# Side-chain changes in a minibinder against a SnoaL-like protein

The target was a SnoaL-like protein from Actinomycetes.

Target sequence: MREKLAVVDPQAAPLAGAAAPQTAFTAGQAGDAGCDRCVAELTVAGEEFDRAFAERDYDKFISFFINENATGLGADGTVGMNRDAWGRILREYFDEPTWTLHVTPIKSVVQNCVSGQILEVVRFDSADTTITFVHVTCWLRDHDRWRVVLQTEAGPLQDTEALLAQVAAQQEAAIR

Starting binder sequence: MFFFRPILKVLLPGATEETIEEFEELARKVRFGEITSEETREEARRLFGDNPELEEKALRILDEIRQ

Predicted structure:
């Protein structure tokens, strides 16, 4: 006797003209195409966020944070400051010309087109130092815009060549 | 981005790695209310007192962290 699970015929449910979405926010209509669009939009927002920092565009950079309570958690366990206190320190940092920022993306993911996370390898170069770590940002969709609610990091990293090679290998192995 | 160490190295030029590490611990104490403003000034003087410009910058950073 073949295994007889209580097989619901899923093809009857998803056939053309099958049951319509049951809520205003319907997962069926937000399927793969909807999720891909949200991920693409988040990825673009993340790139603009990183570019604003790299280009020292303070007003644009700070505008990505959802409100004054957006926060950070440092690799040393320091709970970060609110947006405005951090911003005042950051404005002075943006006035210093001696550093550059380099970002290597790892991954962007979204949940229900409402929340998302971006993982990146971030390298800060200055005259006599290079500091590299993994940066994670947590985002919410606020109206028609992705906004940052949390930043956190792991590092500083000791062997950045190995990490970057691993990231590249993982990206190569990812489904095309 | 909340990358405290890279930012501190640029904002407090010439500080040693040890001094930056001690400053990070001081900042943590200030952030969590574990240290008074008077004690904070004493610690900043200890860490940076041989460079008044750095001491002043350090105190401004700590004032923002207290916010």
């Amino acid at each position: 006797m073949r295994e007889k699970l209580a097989v619901v015929d899923p093809q009857a449910a998803p056939l053309a003209g099958a049951a319509a979405p049951q809520t205003a926010f319907t997962a069926g209509q937000a399927g793969d195409a909807g999720c891909d669009r949200c991920v693409a939009e988040l990825t673009v927002a993340g790139e603009e966020f990183d570019r604003a920092f790299a280009e020292r565009d303070y007003d644009k950079f700070i505008s990505f944070f959802i409100n004054e309570n957006a926060t950070g958690l440092g690799a040393d366990g320091t709970v970060g400051m609110n947006r405005d206190a951090w911003g005042r320190i950051l404005r002075e940092y943006f006035d210093e010309p001696t550093w550059t920022l380099h970002v290597t993306p790892i991954k962007s993911v979204v949940q229900n087109c409402v929340s998302g996370q971006i993982l990146e390898v971030v390298r800060f170069d200055s005259a006599d130092t290079t500091i590299t770590f993994v940066h994670v940002t947590c985002w919410l969709r606020d109206h028609d815009r992705w906004r940052v609610v949390l930043q956190t990091e792991a590092g500083p990293l000791q062997d950045t060549e190995a990490l970057l090679a691993q990231v590249a290998a993982q990206q190569e192995a990812a489904i095309r | 981005m909340f990358f405290f160490r890279p930012i501190l190295k640029v904002l407090l030029p010439g500080a040693t790695e040890e001094t930056i590490e001690e400053f990070e611990e001081l900042a943590r104490k200030v952030r969590f209310g574990e240290i008074t403003s008077e004690e904070t000034r004493e610690e900043a003087r200890r860490l940076f007192g041989d460079n008044p410009e750095l001491e002043e910058k350090a105190l401004r950073i700590l004032d923002e962290i207290r916010q």

All structures and binding changes were computed by a model that assessed predicted interfaces; none was measured.

## The binder's helices

Given E24V, the model expected binding to be about the same as for the reference, the best design so far and here the starting one. Neither glutamate nor valine at this site in the binder's second helix touched the target steadily. The change was not kept.

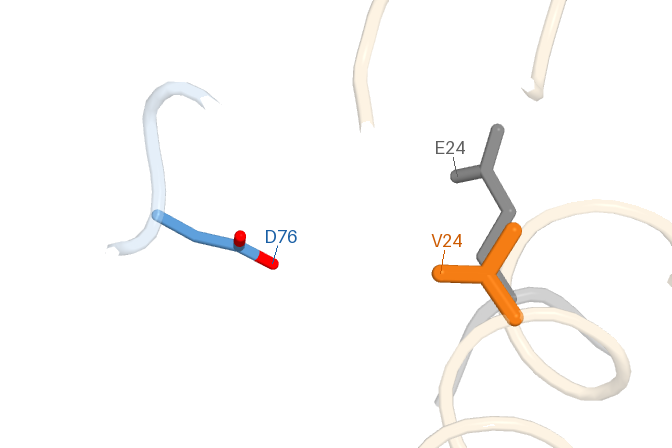
E24V near target Asp76, with the old side chain in gray, the new one in orange and the target in blue. These views use one predicted model apiece and draw its polar contacts as dashes; only those that persist from model to model count as bonds in the text.

For R60Y against the reference, predicted binding favored the reference by a wide margin. Arg60, in the binder's fourth helix, had formed a salt bridge with target Glu92, which neutral tyrosine cannot do. The candidate could not be placed reliably on the target, so its contacts were unknown.

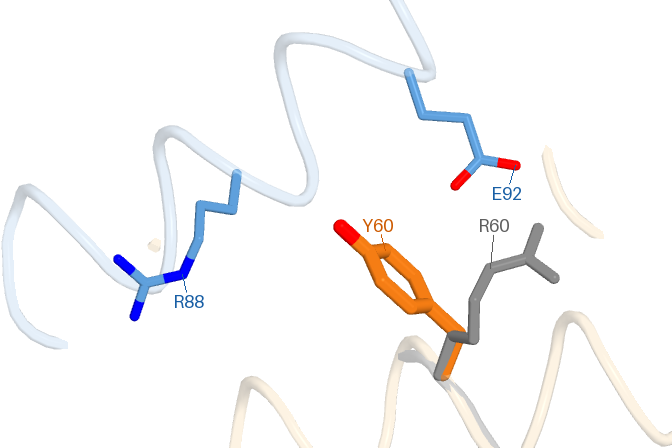
R60Y laid onto the earlier design's pose, with target Arg88 and Glu92.

By the model's reckoning, the K9I candidate was a stronger binder, and it became the reference. Lys9, in the binder's first helix, had rested against target Ile131, whereas isoleucine only grazed Ser126, Thr129 and Ile131. Binder Met1 also gained packing against target Trp86. An uncharged side chain may be better suited beside Ile131, but such light contacts did not fully explain the gain.

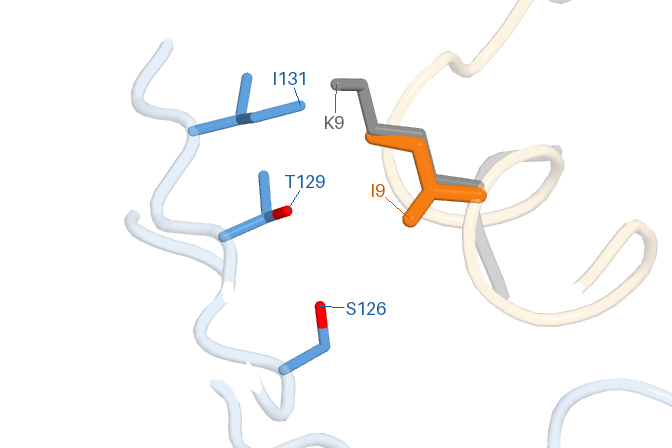
K9I with target Ser126, Thr129 and Ile131.

Once E64N was introduced, the predicted interaction weakened sharply. Glu64, in the binder's fourth helix, had lain against target Arg88 and Ile89 and formed a salt bridge with the arginine. The shorter, neutral asparagine retained only Ile89, and binder Gln67 lost contact with target Ala85. The missing charge pair was the likeliest cause.

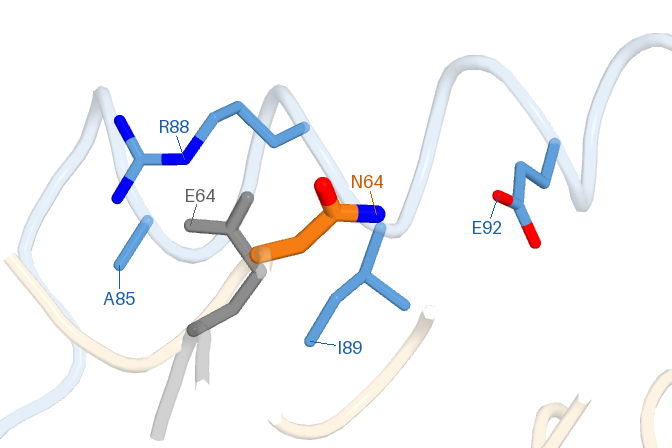
E64N with target Ala85, Arg88, Ile89 and Glu92.

Given L11M, the model expected diminished binding. Leu11, in the binder's first helix, had packed against target Glu92, and methionine reached Tyr93 as well. Binder Lys57 gained a salt bridge with target Glu96, while binder Gln67 lost its contact with target Ala85. These mixed shifts did not account for the decline, and leucine was retained.

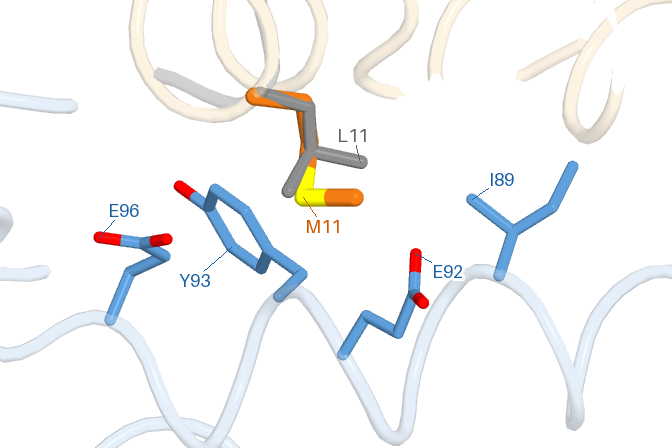
L11M with target Ile89, Glu92, Tyr93 and Glu96.

## The amino-terminal segment and its surroundings

Comparing F3V/R5K with the reference gave a near tie in predicted binding. Phe3, in the binder's opening loop, had only brushed target Gly74 and Glu153 in this reference, while valine settled against Phe124, Phe133 and Glu153. At binder position 5, lysine preserved both arginine's charge and its contact with target Ile131. The extra packing brought no net benefit, and neither change was kept.

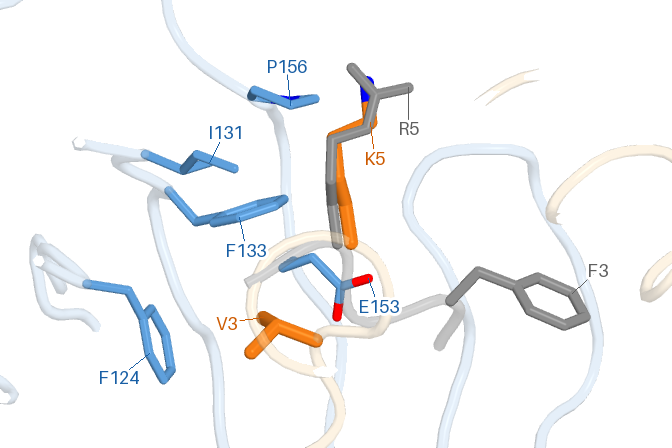
F3V/R5K with the old binder laid onto the new pose, near target Phe124, Ile131, Phe133 and Glu153.

The model judged the F4H candidate a much weaker binder than the reference. Phe4, at the start of the binder's first helix, had made only faint contact with target Glu153, and the candidate had no dependable bound arrangement. The more polar histidine may have been unfavorable here, but the old contact did not explain so large a loss.

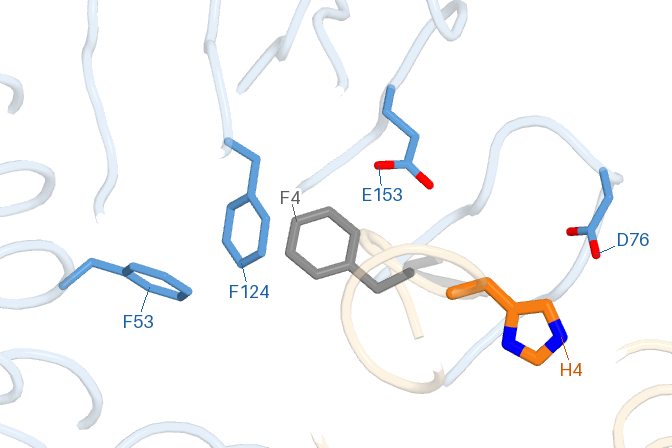
F4H with target Phe53, Asp76, Phe124 and Glu153.

With F2W/I65W introduced, the predicted interaction remained essentially unaltered. Tryptophan at binder position 2 met target Gly72 and Trp86, as phenylalanine had. In the binder's fourth helix, Ile65 had touched target Met81, and Trp65 extended this to Thr78 and Ile89. The added bulk was accommodated without advantage, so the reference stood.

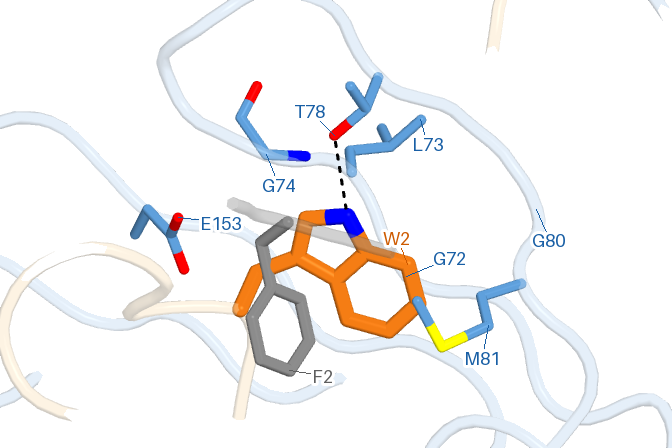
F2W with nearby target residues including Gly72, Leu73, Met81 and Glu153.

## Contacts with the target from Val79 to Trp99

Given I65V, the model expected improved binding, and this candidate became the reference. Valine, one carbon smaller than isoleucine, kept the hydrophobic contact with target Met81. It may have fitted more easily, but the unchanged contact offered no explanation, and the earlier tryptophan candidate argued against a simple size limit.

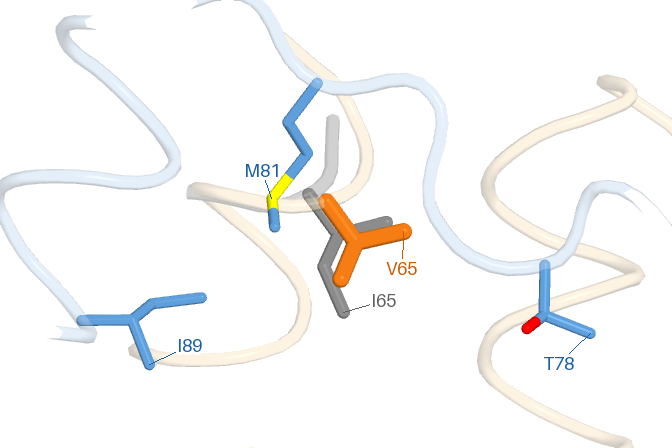
I65V with target Thr78, Met81 and Ile89.

When E64N was compared with this new reference, the predicted advantage lay heavily with the reference. Binder Glu64 had packed against target Ala85, Arg88 and Ile89 while keeping its salt bridge with Arg88. With asparagine, the model could not settle on a complex. The same loss in two backgrounds supported a need for the negative charge.

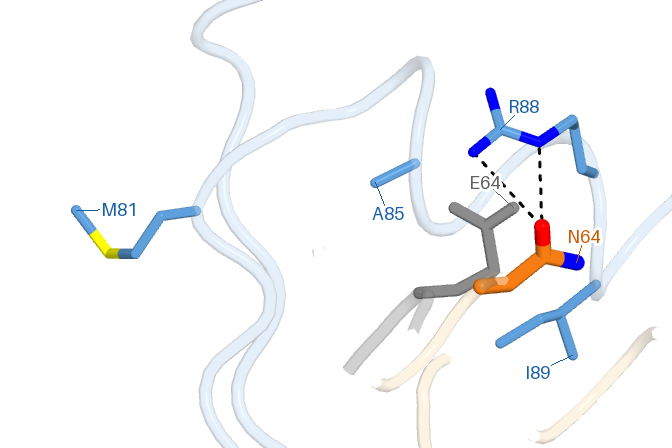
E64N with target Met81, Ala85, Arg88 and Ile89.

By the model's estimate, the L11R candidate bound far more weakly than the reference. Binder Leu11 had rested on target Glu92, and although arginine might in principle pair with that acid, no trustworthy placement emerged. Together with the methionine result, this suggested that the position suited leucine's compact, branched shape better than a long, flexible chain.

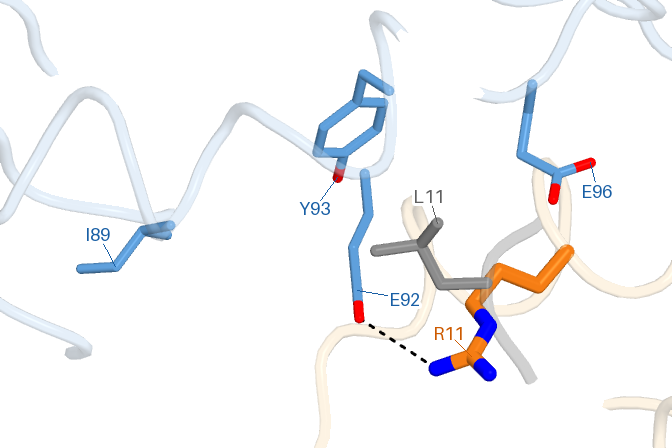
L11R with target Ile89, Glu92, Tyr93 and Glu96.

Once R31A was introduced, the modelled interaction weakened. Arg31, in the binder's second helix, had hydrogen-bonded to the backbone of target Gly80; alanine has no polar side chain and merely skimmed Val79. Binder Met1 gained contacts with target Asp50 and Phe53 and a backbone hydrogen bond to Trp86, but binder Phe3 lost its backbone hydrogen bond to target Glu153. The lost bonds plausibly outweighed the gains.

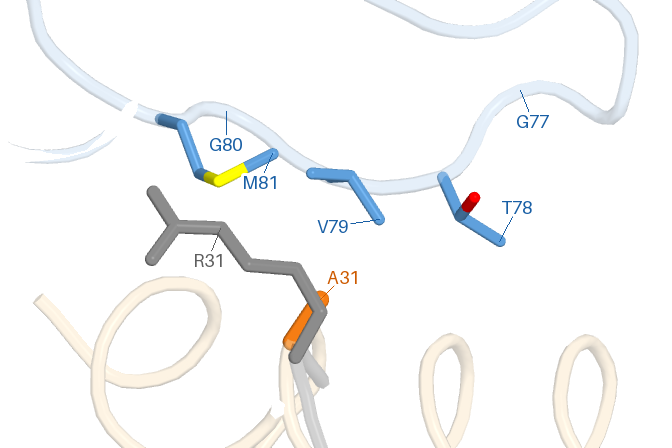
R31A with target residues Gly77 through Met81.

Given V10I/R60K, the model expected greatly diminished binding. In the binder's first helix, Ile10 touched target Tyr93, Glu96 and Trp99, just as valine had. Binder Lys60, though still positive, lost arginine's salt bridge with target Glu92 and made no lasting contact. Arginine's longer reach may have mattered, in keeping with the R60Y result, but a cost from the larger Ile10 could not be excluded.

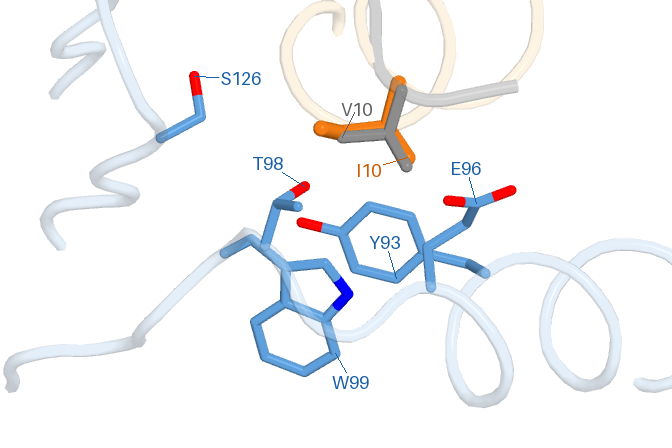
V10I with target Tyr93, Glu96, Thr98, Trp99 and Ser126.

For K57H against the reference, predicted binding was strongly in the reference's favor. Lys57, in the binder's fourth helix, had only lightly touched target Glu92, although in the starting design it had formed a salt bridge with Glu96. The candidate's position on the target was uncertain. Histidine, shorter and mostly uncharged, probably complemented this acidic patch less well.

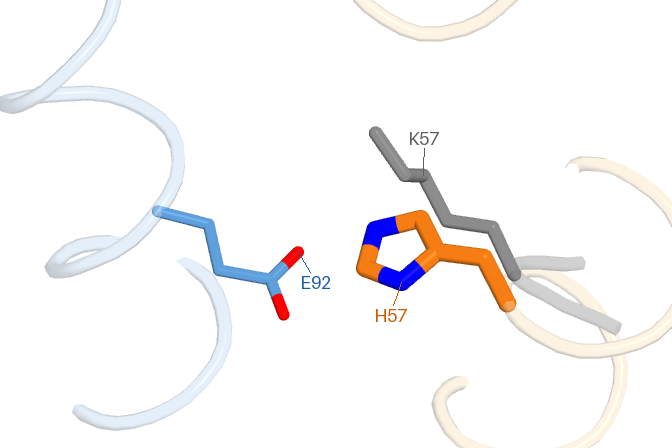
K57H laid onto the earlier design's pose, with target Glu92.

## The aromatic pocket and target Glu153

By the model's reckoning, the F3G/R31S candidate was a stronger binder, and it became the reference. Binder Phe3 had by now packed against target Phe53, Phe124 and His135; glycine gave up this packing but kept the backbone hydrogen bond to Glu153. Binder Ser31 preserved the hydrogen bond to target Gly80 that alanine had lost, and also packed against Val79.

Elsewhere, binder Met1 gained packing on target Gly72 and a backbone hydrogen bond to Gln151. Binder Phe2 reached target Phe49, while binder Pro6 lost contact with target Phe133. Glycine's small size and flexibility may have let the terminus reseat, but neither change was tested alone, so the gain belonged to the pair.

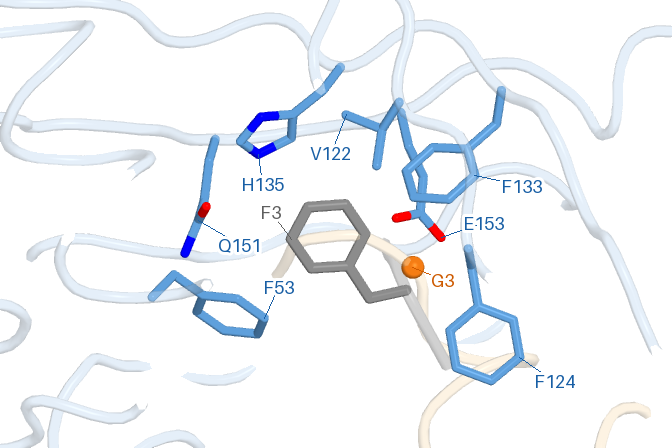
F3G with surrounding target residues including Phe53, Phe124, His135 and Glu153.

With F4M/P6E introduced, the predicted interaction weakened. In this reference, binder Phe4 had packed against target Val79 and Met81, with a backbone hydrogen bond to Glu153; methionine only brushed Asp76 and Thr78. Binder Pro6 had lain against target Phe124 and Ile131, whereas glutamate met Tyr93 and Phe124 and brought its negative charge close to Glu153. Binder Met1 shifted from target Gly72, Trp86 and Gln151 to Phe49, Phe53 and Phe61. Either change could have contributed to the loss.

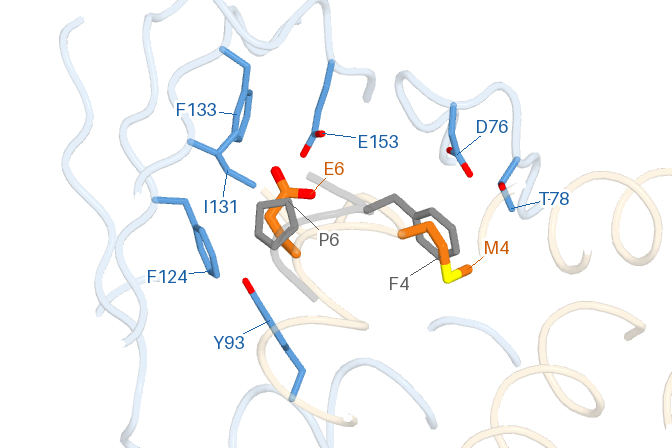
F4M/P6E with target Asp76, Thr78, Tyr93, Phe124, Ile131, Phe133 and Glu153.

Given P6E alone, the model again expected diminished binding. Glutamate kept proline's contacts with target Phe124 and Ile131 and added Phe133, but still lay near Glu153. Binder Met1 again left target Gly72, Trp86 and Gln151, this time for Phe53 and His135. P6E was thus sufficient for a predicted loss, probably through charge repulsion in hydrophobic surroundings and perhaps through the loss of proline's rigidity.

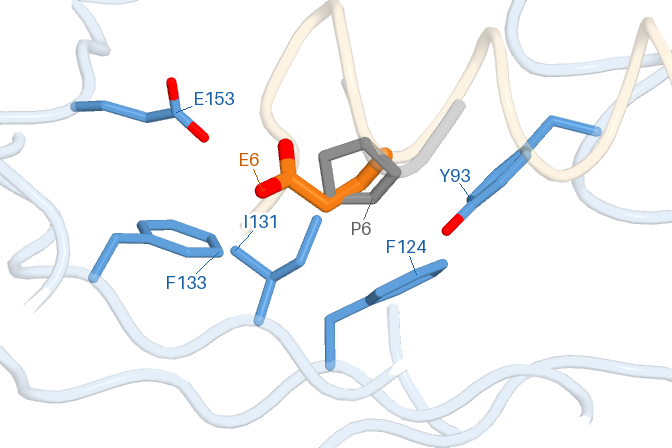
P6E with target Tyr93, Phe124, Ile131, Phe133 and Glu153.

## The interface as a whole

The best design carried F3G, K9I, R31S and I65V. It was predicted to bind far better than the starting design, and its interface was modelled with confidence.

Best binder sequence: MFGFRPILIVLLPGATEETIEEFEELARKVSFGEITSEETREEARRLFGDNPELEEKALRILDEVRQ

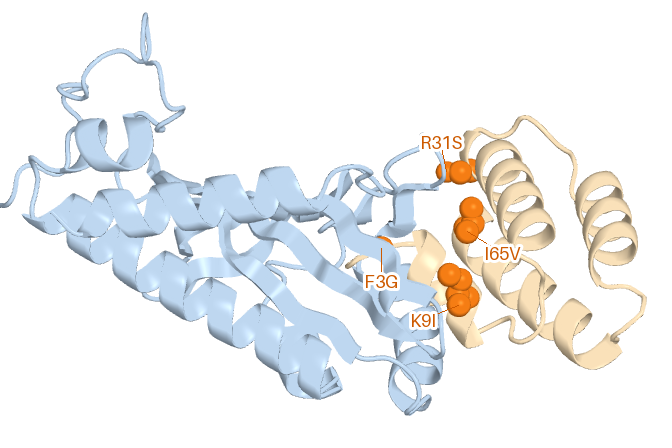
The final complex, with the target in pale blue, the binder in pale orange and side chains that differ from the start as orange spheres.

The predictions favored a hydrophobic amino terminus seated in the target's aromatic pocket. In the best design, binder Phe2 lay among target residues including Phe49, Phe53, Phe61 and His135, and the backbone of binder Met1, Gly3 and Phe4 hydrogen-bonded to target Gln151 or Glu153. Position 3 needed no large side chain, at least alongside Ser31. Phenylalanine at 4 and proline at 6 were preferred to histidine and glutamate, respectively.

Along the binder's helices, the model favored compact nonpolar residues: isoleucine at 9, Val10 and Leu11 against target Tyr93, and valine at 65 against target Met81. Position 31 appeared to need a side chain able to hydrogen-bond to the backbone of target Gly80, and serine sufficed.

The largest predicted losses mostly involved charged positions. Binder Glu64 suited target Arg88, while binder Lys57 and Arg60 suited target Glu92. The predictions argued against neutralizing these residues, placing an acid near target Glu153, or putting a long, flexible side chain at binder position 11.